Side-chain swaps in a minibinder against a Vibrio DUF2787 domain-containing protein

Target sequence: MQTLSNLGIQPTIFPISKVLKSHLNERLSQYLQASNPAVLSPQTQSITFNFKDTSYTAEEGGFHPVEIMLKRTDSNQPWTLAYITDFAYLGRVYPELERCLDFDFQSGSCFLFPACYWQSLKNNKHASELYALWETAFLQYLEMDSYNQISVRLL

Starting binder sequence: SMEAKVRFKLKRRADNSLRRIQKFYERKGLTVSVKMEIEDGEYVYTVKVSGEEEYVKLMLDAVTFVALFG

Structure prediction before any mutation:
């Protein structure tokens, strides 16, 4: 019997779907099963998930890389969702991956292209609606197997 | 049936991402029609979708996001 991780992620200002949380648990469990030991160390204070469609380029398009970070302040504290960052090739002359959307739950702020500044998540209907669209789309791209490179980093 | 009208500046980006989305949802049993027109130097795609209501809404959200930010 494989041991599944069970991350107790605290509530966020926007509702995070059960489906998203389930995927994060599954990916952590898969990573840990390949690790020695196959359990999460009590010293670990951050878990970073990175989802990448390696065919995504400025020229061809594709699906944006996504980074999701969970953190805790010490082993006695619950896990919280620190941020979700969506990256894109937004430049035309010298395209590089840039922050496109960032929902920084830890600081309570967000970055929403094309508005090139950080704004509060609090009482932000536009951010809430965009998060819901992003989450639905991300979960569909994940179900499509669009991310052929998924990594987990523990610190 | 439902539809979304979405705009891309680059036809190759639109064709590649929309084809991947369309292929997946057609395998889910949806009927998908994609029509393109050029308007003011941009590529305007009309994506018409019919089938199971939940999947239709999910597909249109996937199309909308990639068009807004792709």
């Amino acid at each position: 019997m494989q041991t599944l991780s069970n991350l107790g992620i605290q509530p966020t200002i926007f509702p995070i779907s059960k489906v998203l949380k389930s995927h994060l648990n599954e990916r952590l469990s898969q990573y840990l099963q390949a690790s020695n030991p196959a359990v999460l160390s009590p010293q670990t204070q951050s878990i970073t998930f990175n989802f990448k469609d390696t065919s995504y380029t400025a020229e061809e398009g594709g699906f944006h890389p996504v980074e999701i970070m969970l953190k805790r302040t010490d082993s006695n504290q619950p896990w919280t969702l620190a941020y979700i960052t969506d990256f894109a090739y937004l430049g035309r002359v010298y395209p590089e991956l840039e922050r496109c959307l960032d929902f920084d739950f830890q600081s309570g702020s967000c970055f929403l292209f094309p508005a090139c500044y950080w704004q509060s998540l609090k009482n932000n209907k536009h951010a809430s609606e965009l998060y819901a669209l992003w989450e639905t789309a991300f979960l569909q791209y994940l179900e499509m197997d669009s991310y052929n490179q998924i990594s987990v980093r523990l610190l | 049936s439902m539809e979304a009208k979405v705009r891309f500046k680059l036809k190759r980006r639109a064709d590649n991402s929309l084809r991947r989305i369309q292929k997946f949802y057609e395998r889910k049993g949806l009927t998908v029609s994609v029509k393109m027109e050029i308007e003011d130097g941009e590529y305007v795609y009309t994506v018409k979708v019919s089938g199971e209501e939940e999947y239709v809404k999910l597909m249109l959200d996937a199309v909308t996001f990639v068009a807004l930010f792709g």

The site on this Vibrio protein combines a largely hydrophobic helical surface from Leu130 to Met144, strand residues including Cys100 and Leu101, and an acidic loop region from Asp53 to His64. The 70-residue binder meets it with two helices and the loop preceding the first. Every structure and outcome here is computed, with no affinity measured. Swaps are always in the binder, and each variant is built from and compared with the current lead, initially the starting design.

Variant 1. Leucine in place of Phe24, with tyrosine in place of Phe69, has a strongly negative predicted effect on binding. In the current lead, Phe24 on the first helix lies against target Glu143 and Met144, while Phe69 on the second nestles among target Cys100, Leu101 and Leu130. The variant has no reliable placement. A smaller side chain at 24 or a hydroxyl in nonpolar surroundings at 69 could be responsible.

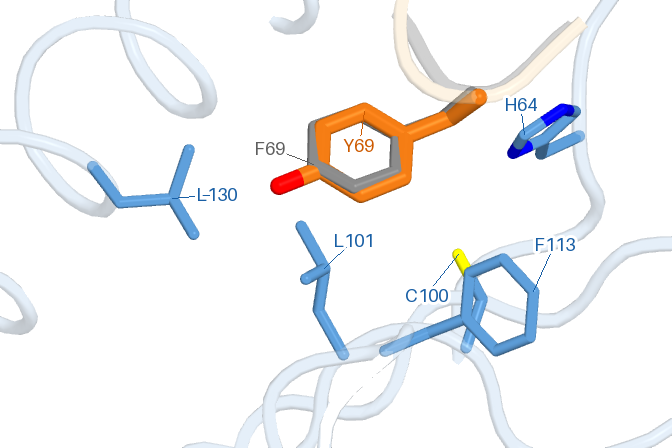
Tyrosine in place of Phe69 near target Cys100, Leu101 and Leu130, with the old side chain gray, the new one orange and target residues blue. Each close-up shows one of several predicted models, with close polar atoms joined by dashes; the text counts only contacts that most of the models share.

Variant 2. Tryptophan in place of Ser17, valine in place of Phe65 and phenylalanine in place of Leu68 rank far below the current lead for predicted binding. Ser17 and Leu68 only graze the target, but Phe65 fills the space among target Leu101, Leu133, Trp134, Ala137 and Tyr141. No convincing complex emerges. Valine probably leaves that space underfilled, though the two bulky additions may also interfere.

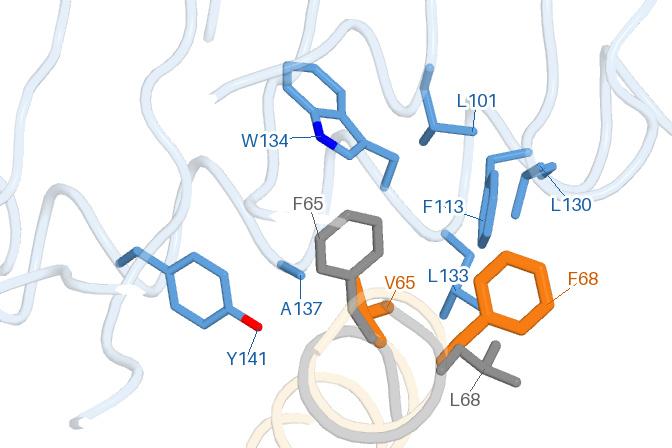
Valine in place of Phe65 and phenylalanine in place of Leu68, near target Leu101, Leu133 and Trp134.

Variant 3. With histidine in place of Arg12 and tryptophan in place of Ala62, the modelled interaction is greatly weakened. The loop residue at 12 trades its salt bridge with target Glu60 for a hydrogen bond. Ala62 sits against target Tyr141, and tryptophan also reaches target Gln140 and Met144. However, binder Arg20 loses its salt bridge to target Asp53 and binder Ile21 leaves target Phe63, suggesting that the large ring displaces the first helix.

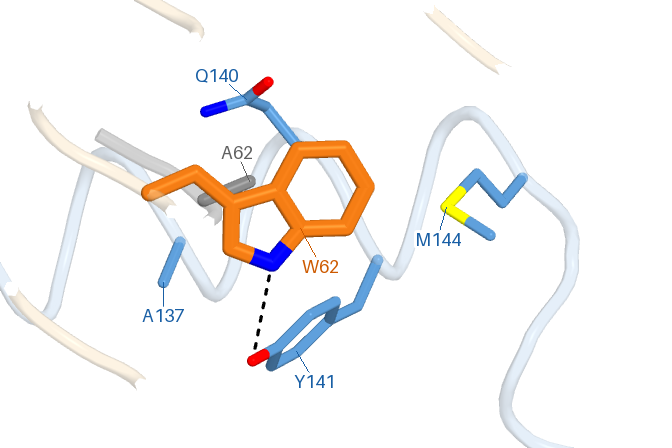
Tryptophan in place of Ala62, beside target Gln140, Tyr141 and Met144.

Variant 4. There is reason to expect that glutamine in place of Leu10, asparagine in place of Leu58 and leucine in place of Ala62 make binding much weaker. Position 10 remains marginal and 58 still meets target Gln140. Leu62 adds contact with target Ala137, but binder Ile21 separates from target Phe63 and Met144. Crowding at 62 is again plausible.

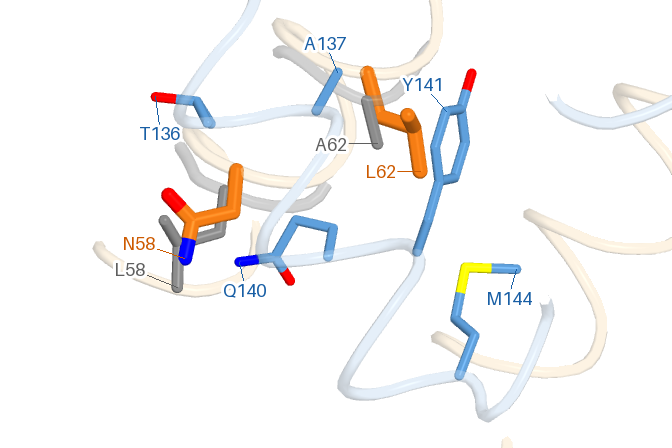
Leucine in place of Ala62 and asparagine in place of Leu58, near target Ala137, Gln140 and Tyr141.

Variant 5. With isoleucine in place of Arg20 and glutamine in place of Ala62, predicted binding is far weaker than in the current lead. The binder finds no dependable position. Isoleucine cannot replace the salt bridge to target Asp53, and glutamine brings a longer, polar group up against target Tyr141, so either swap could be costly.

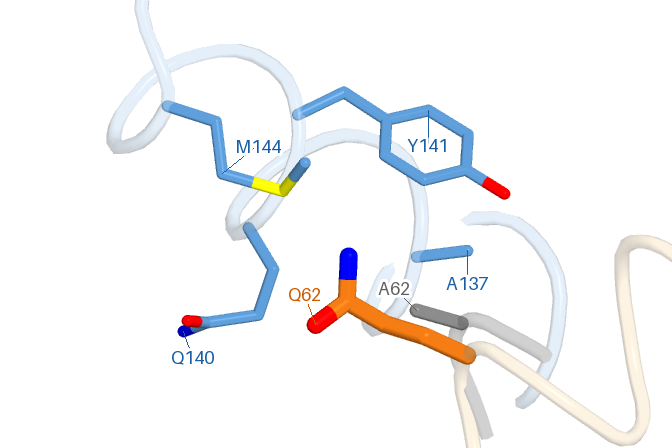
Glutamine in place of Ala62, near target Gln140 and Tyr141.

Variant 6. The computed effect of arginine in place of Phe24 and methionine in place of Phe65 is strongly negative. The docking is too uncertain to assign new contacts. Both helices give up a rigid ring for a flexible chain, and neither a possible charge pair with target Glu143 nor methionine's hydrophobicity appears to compensate.

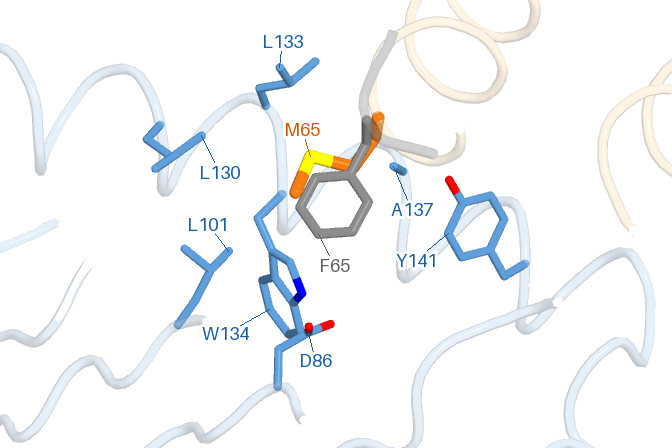
Methionine in place of Phe65, among target Leu101, Trp134 and Tyr141.

Variant 7. Asparagine in place of Leu58, tryptophan in place of Phe65 and isoleucine in place of Phe69 rank far lower for predicted binding. Asn58 stays on target Gln140, and Trp65 keeps phenylalanine's partners while adding target Leu130. Ile69 touches target His64 and Cys100 but loses Leu101, Leu130 and the backbone hydrogen bond to His64. The larger ring at 65 apparently cannot make up for this.

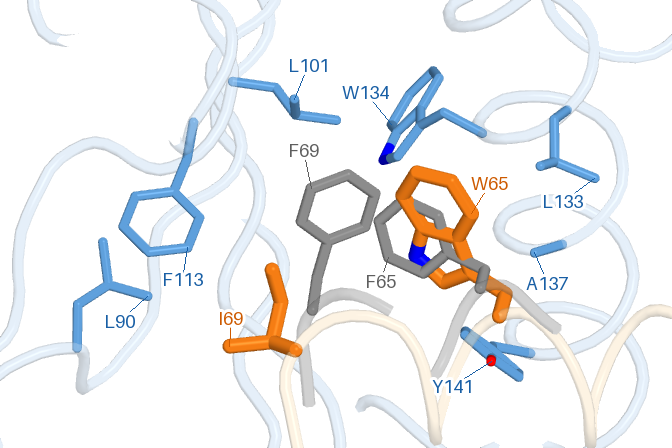
Tryptophan in place of Phe65 and isoleucine in place of Phe69, near target Leu101, Phe113 and Trp134.

Variant 8. With serine in place of Asp61 and isoleucine in place of Thr64, the predicted interaction is weakened. On the second helix, Ser61 keeps target Thr136 but no longer reaches Leu133, while Ile64 rests on target Leu133 as threonine does. These small differences do not clearly explain the decline.

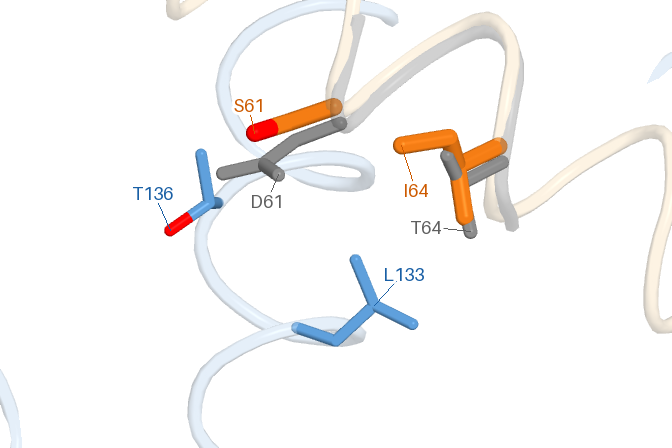
Serine in place of Asp61 and isoleucine in place of Thr64, beside target Leu133 and Thr136.

Variant 9. Leucine in place of Arg13 and tyrosine in place of Arg20 are expected to make binding much weaker. In the current lead, Arg13 hydrogen-bonds to the backbone of target Ala58 and Tyr89, and Arg20 pairs with target Asp53. The variant's position is unresolved. Removing both positive charges plausibly loosens the hold on the acidic loop.

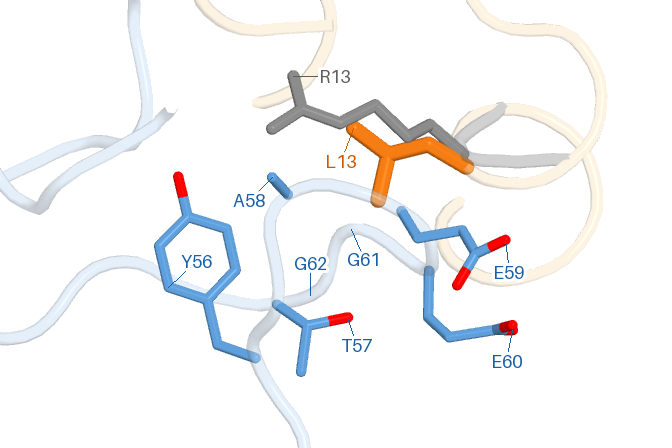
Leucine in place of Arg13, with the variant laid onto the earlier design's pose, beside target Ala58, Glu60 and Gly61.

Variant 10. With tryptophan in place of Phe24, glutamate in place of Thr64 and tyrosine in place of Phe65, modelled binding is weaker than in the current lead. Both new rings keep their predecessors' partners, and Tyr65 adds a hydrogen bond to target Asp86. However, Glu64 leaves target Leu133, and binder Phe69 loses target Leu130 and its hydrogen bond to target His64. Poorer seating of the second helix may outweigh the gain.

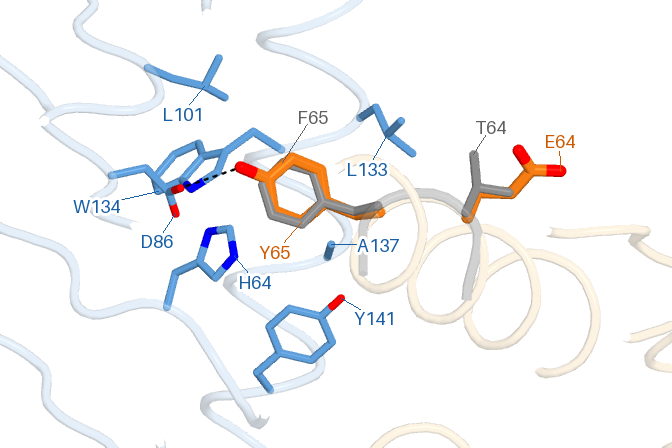
Tyrosine in place of Phe65 and glutamate in place of Thr64, near target Asp86, Leu133 and Trp134.

Variant 11. The predicted effect of arginine in place of Leu10 and alanine in place of Asp61 is positive. Leu10, on the first strand, only brushes the target, whereas arginine hydrogen-bonds to the backbone of target Ala58. Ala61 keeps target Thr136 and gives up Leu133. The added bond may help, as may removing a charge beside a nonpolar surface, although serine at 61 brings no net gain in variant 8. Both swaps carry forward into the new lead.

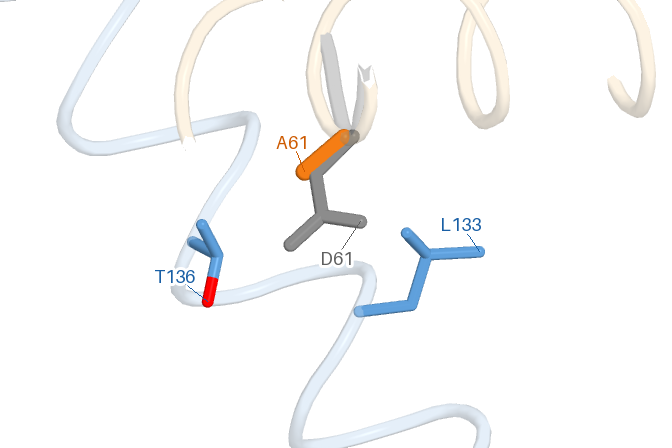
Alanine in place of Asp61, beside target Leu133 and Thr136.

Variant 12. Isoleucine in place of Arg20, valine in place of Ile21 and leucine in place of Val66 rank far below the current lead in predicted binding. Ile20 still touches target Phe63 but forfeits the Asp53 salt bridge, and the shorter Val21 keeps target Met144 but loses Phe63. Leu66 gains packing on target Phe63 and Tyr141, yet binder Phe69 slips from target Leu130 and loses its hydrogen bond. The losses on both helices seem to dominate.

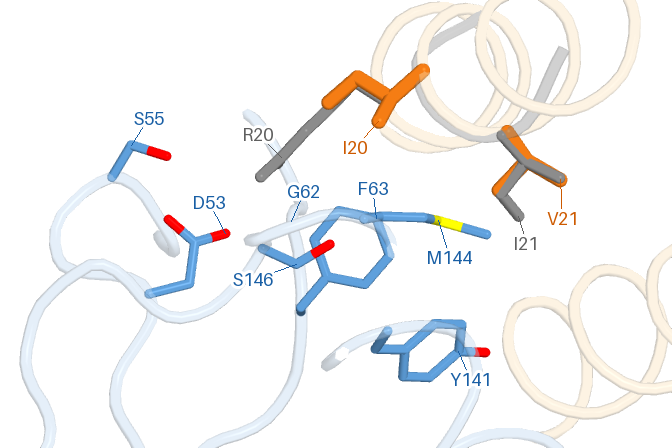
Isoleucine in place of Arg20 and valine in place of Ile21, near target Asp53, Phe63 and Met144.

Variant 13. With leucine in place of Phe24 and alanine in place of Gly70, the computed interaction is severely weakened. No trustworthy arrangement is found. The terminal Gly70 only skims target Tyr56 and His64, so the missing ring over target Glu143 and Met144, shared with variant 1, is the likelier cause.

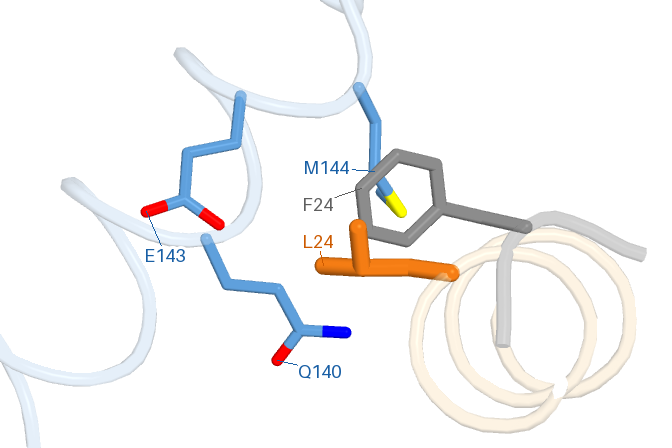
Leucine in place of Phe24, beside target Glu143 and Met144.

Variant 14. There is reason to expect that asparagine in place of Ser1 and leucine in place of Ile38 leave binding about the same. Neither the terminus nor this position on the second strand touches the target steadily, before or after. The swaps are not kept.

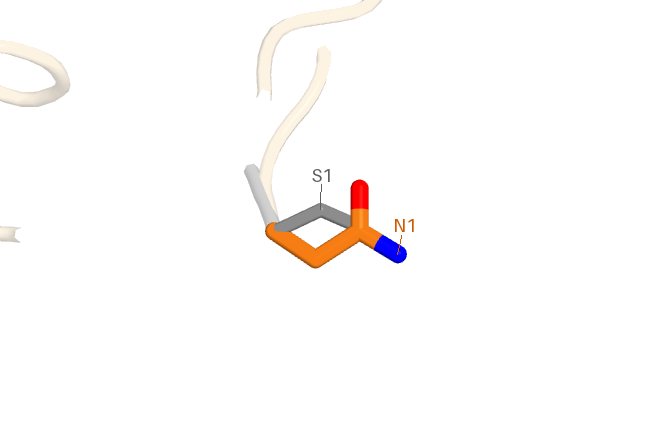
Asparagine in place of Ser1, with no target residue close enough to draw.

Variant 15. With isoleucine in place of Phe24 and histidine in place of Thr64, predicted binding is much weaker than in the current lead. The complex is poorly defined. Isoleucine probably cannot cover target Glu143 and Met144 as a flat ring does, and histidine may fit badly against target Leu133.

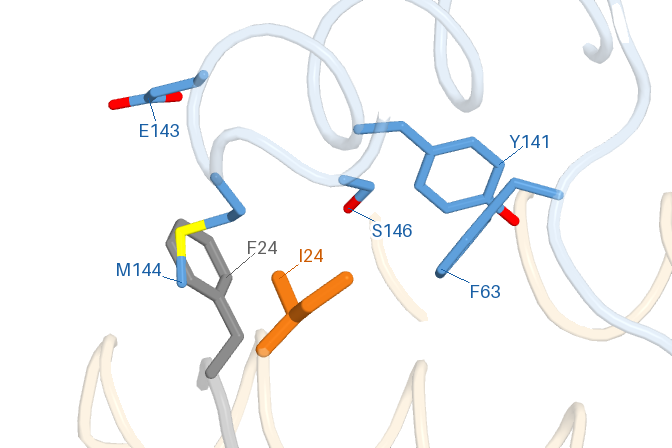
Isoleucine in place of Phe24, near target Glu143 and Met144.

Variant 16. The modelled effect of aspartate in place of Glu52 and valine in place of Ala62 is roughly neutral. Loop position 52 stays clear of the target. Val62 keeps its packing on target Tyr141 and adds Gln140, but loses the backbone hydrogen bond, and binder Ile21, Ala61 and Thr64 each shed some packing. A modest increase in size at 62 seems tolerable, but the current lead stands.

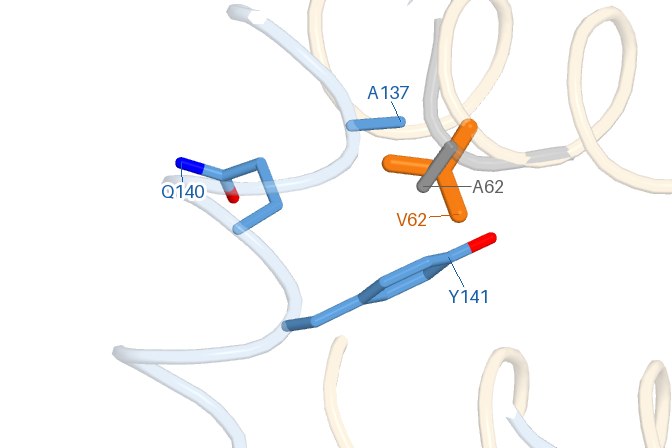
Valine in place of Ala62, beside target Gln140 and Tyr141.

Variant 17. Isoleucine in place of Lys5, glutamine in place of Met36 and aspartate in place of Glu37 rank above the current lead for predicted binding. None of these strand positions makes steady target contact, but the binder's loop rearranges. Arg12 leaves target Glu60 to lie on target Ala58 and hydrogen-bond to the backbone of target Gly91. Arg13 gives up its bond to target Ala58 and settles against Glu60. The benefit is presumably indirect and cannot be assigned to one swap. All three carry forward.

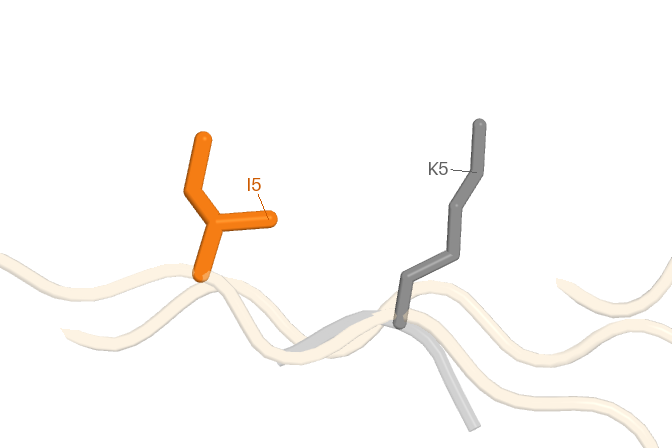
Isoleucine in place of Lys5, with the old binder laid onto the new pose and no target residue close enough to draw.

Variant 18. With leucine in place of Phe24 and arginine in place of Leu58, the predicted interaction is greatly weakened. Arg58 still meets target Gln140, while Leu24 keeps target Met144 but loses Glu143. This supports the inference that position 24 needs a ring's reach, though the swap at 58 may contribute.

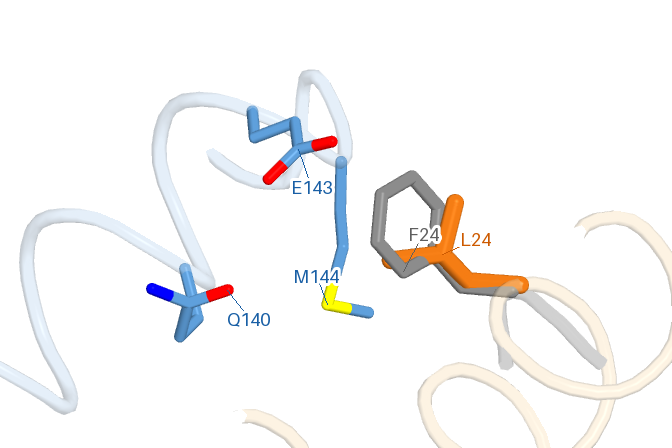
Leucine in place of Phe24, near target Gln140, Glu143 and Met144.

Variant 17 is the best design overall, with a confidently modelled interface and far better predicted binding than the start. It carries Ile5, Arg10, Gln36, Asp37 and Ala61, although Arg10's hydrogen bond is no longer evident.

Final binder sequence: SMEAIVRFKRKRRADNSLRRIQKFYERKGLTVSVKQDIEDGEYVYTVKVSGEEEYVKLMLAAVTFVALFG

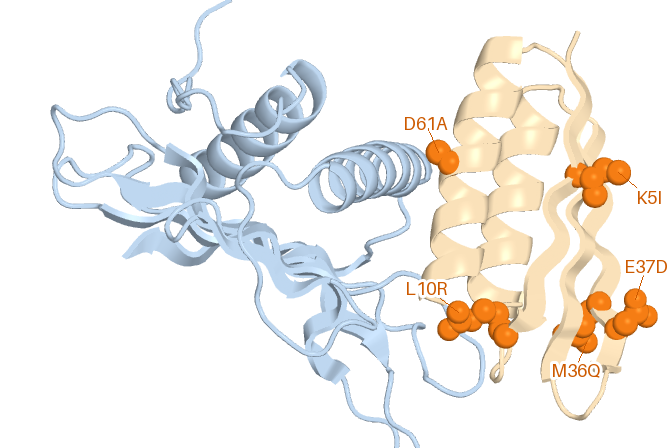
The whole final complex, with the target pale blue, the binder pale orange and side chains that differ from the start as orange spheres.

The predictions favor three binder phenylalanines: Phe24 over target Glu143 and Met144, Phe65 against target Leu101, Trp134 and Ala137, and Phe69 among target Cys100, Leu101, Phe113 and Leu130. Around them, they favor a small residue at binder position 62 against target Tyr141, Ile21 reaching target Phe63 and Met144, and alanine at 61 and threonine at 64 along the target helix. On the polar side, they favor binder Arg20 paired with target Asp53, and binder Arg12, Arg13 and Asn16 hydrogen-bonding to the target's loops.

Because swaps are always tested in groups, these preferences are inferences. The predictions argue against replacing the phenylalanines, especially with nonaromatic residues, against anything larger than valine at 62, and against removing the charge at 20. Extra contacts at one position appear to be of little use when they unseat the rest of the interface.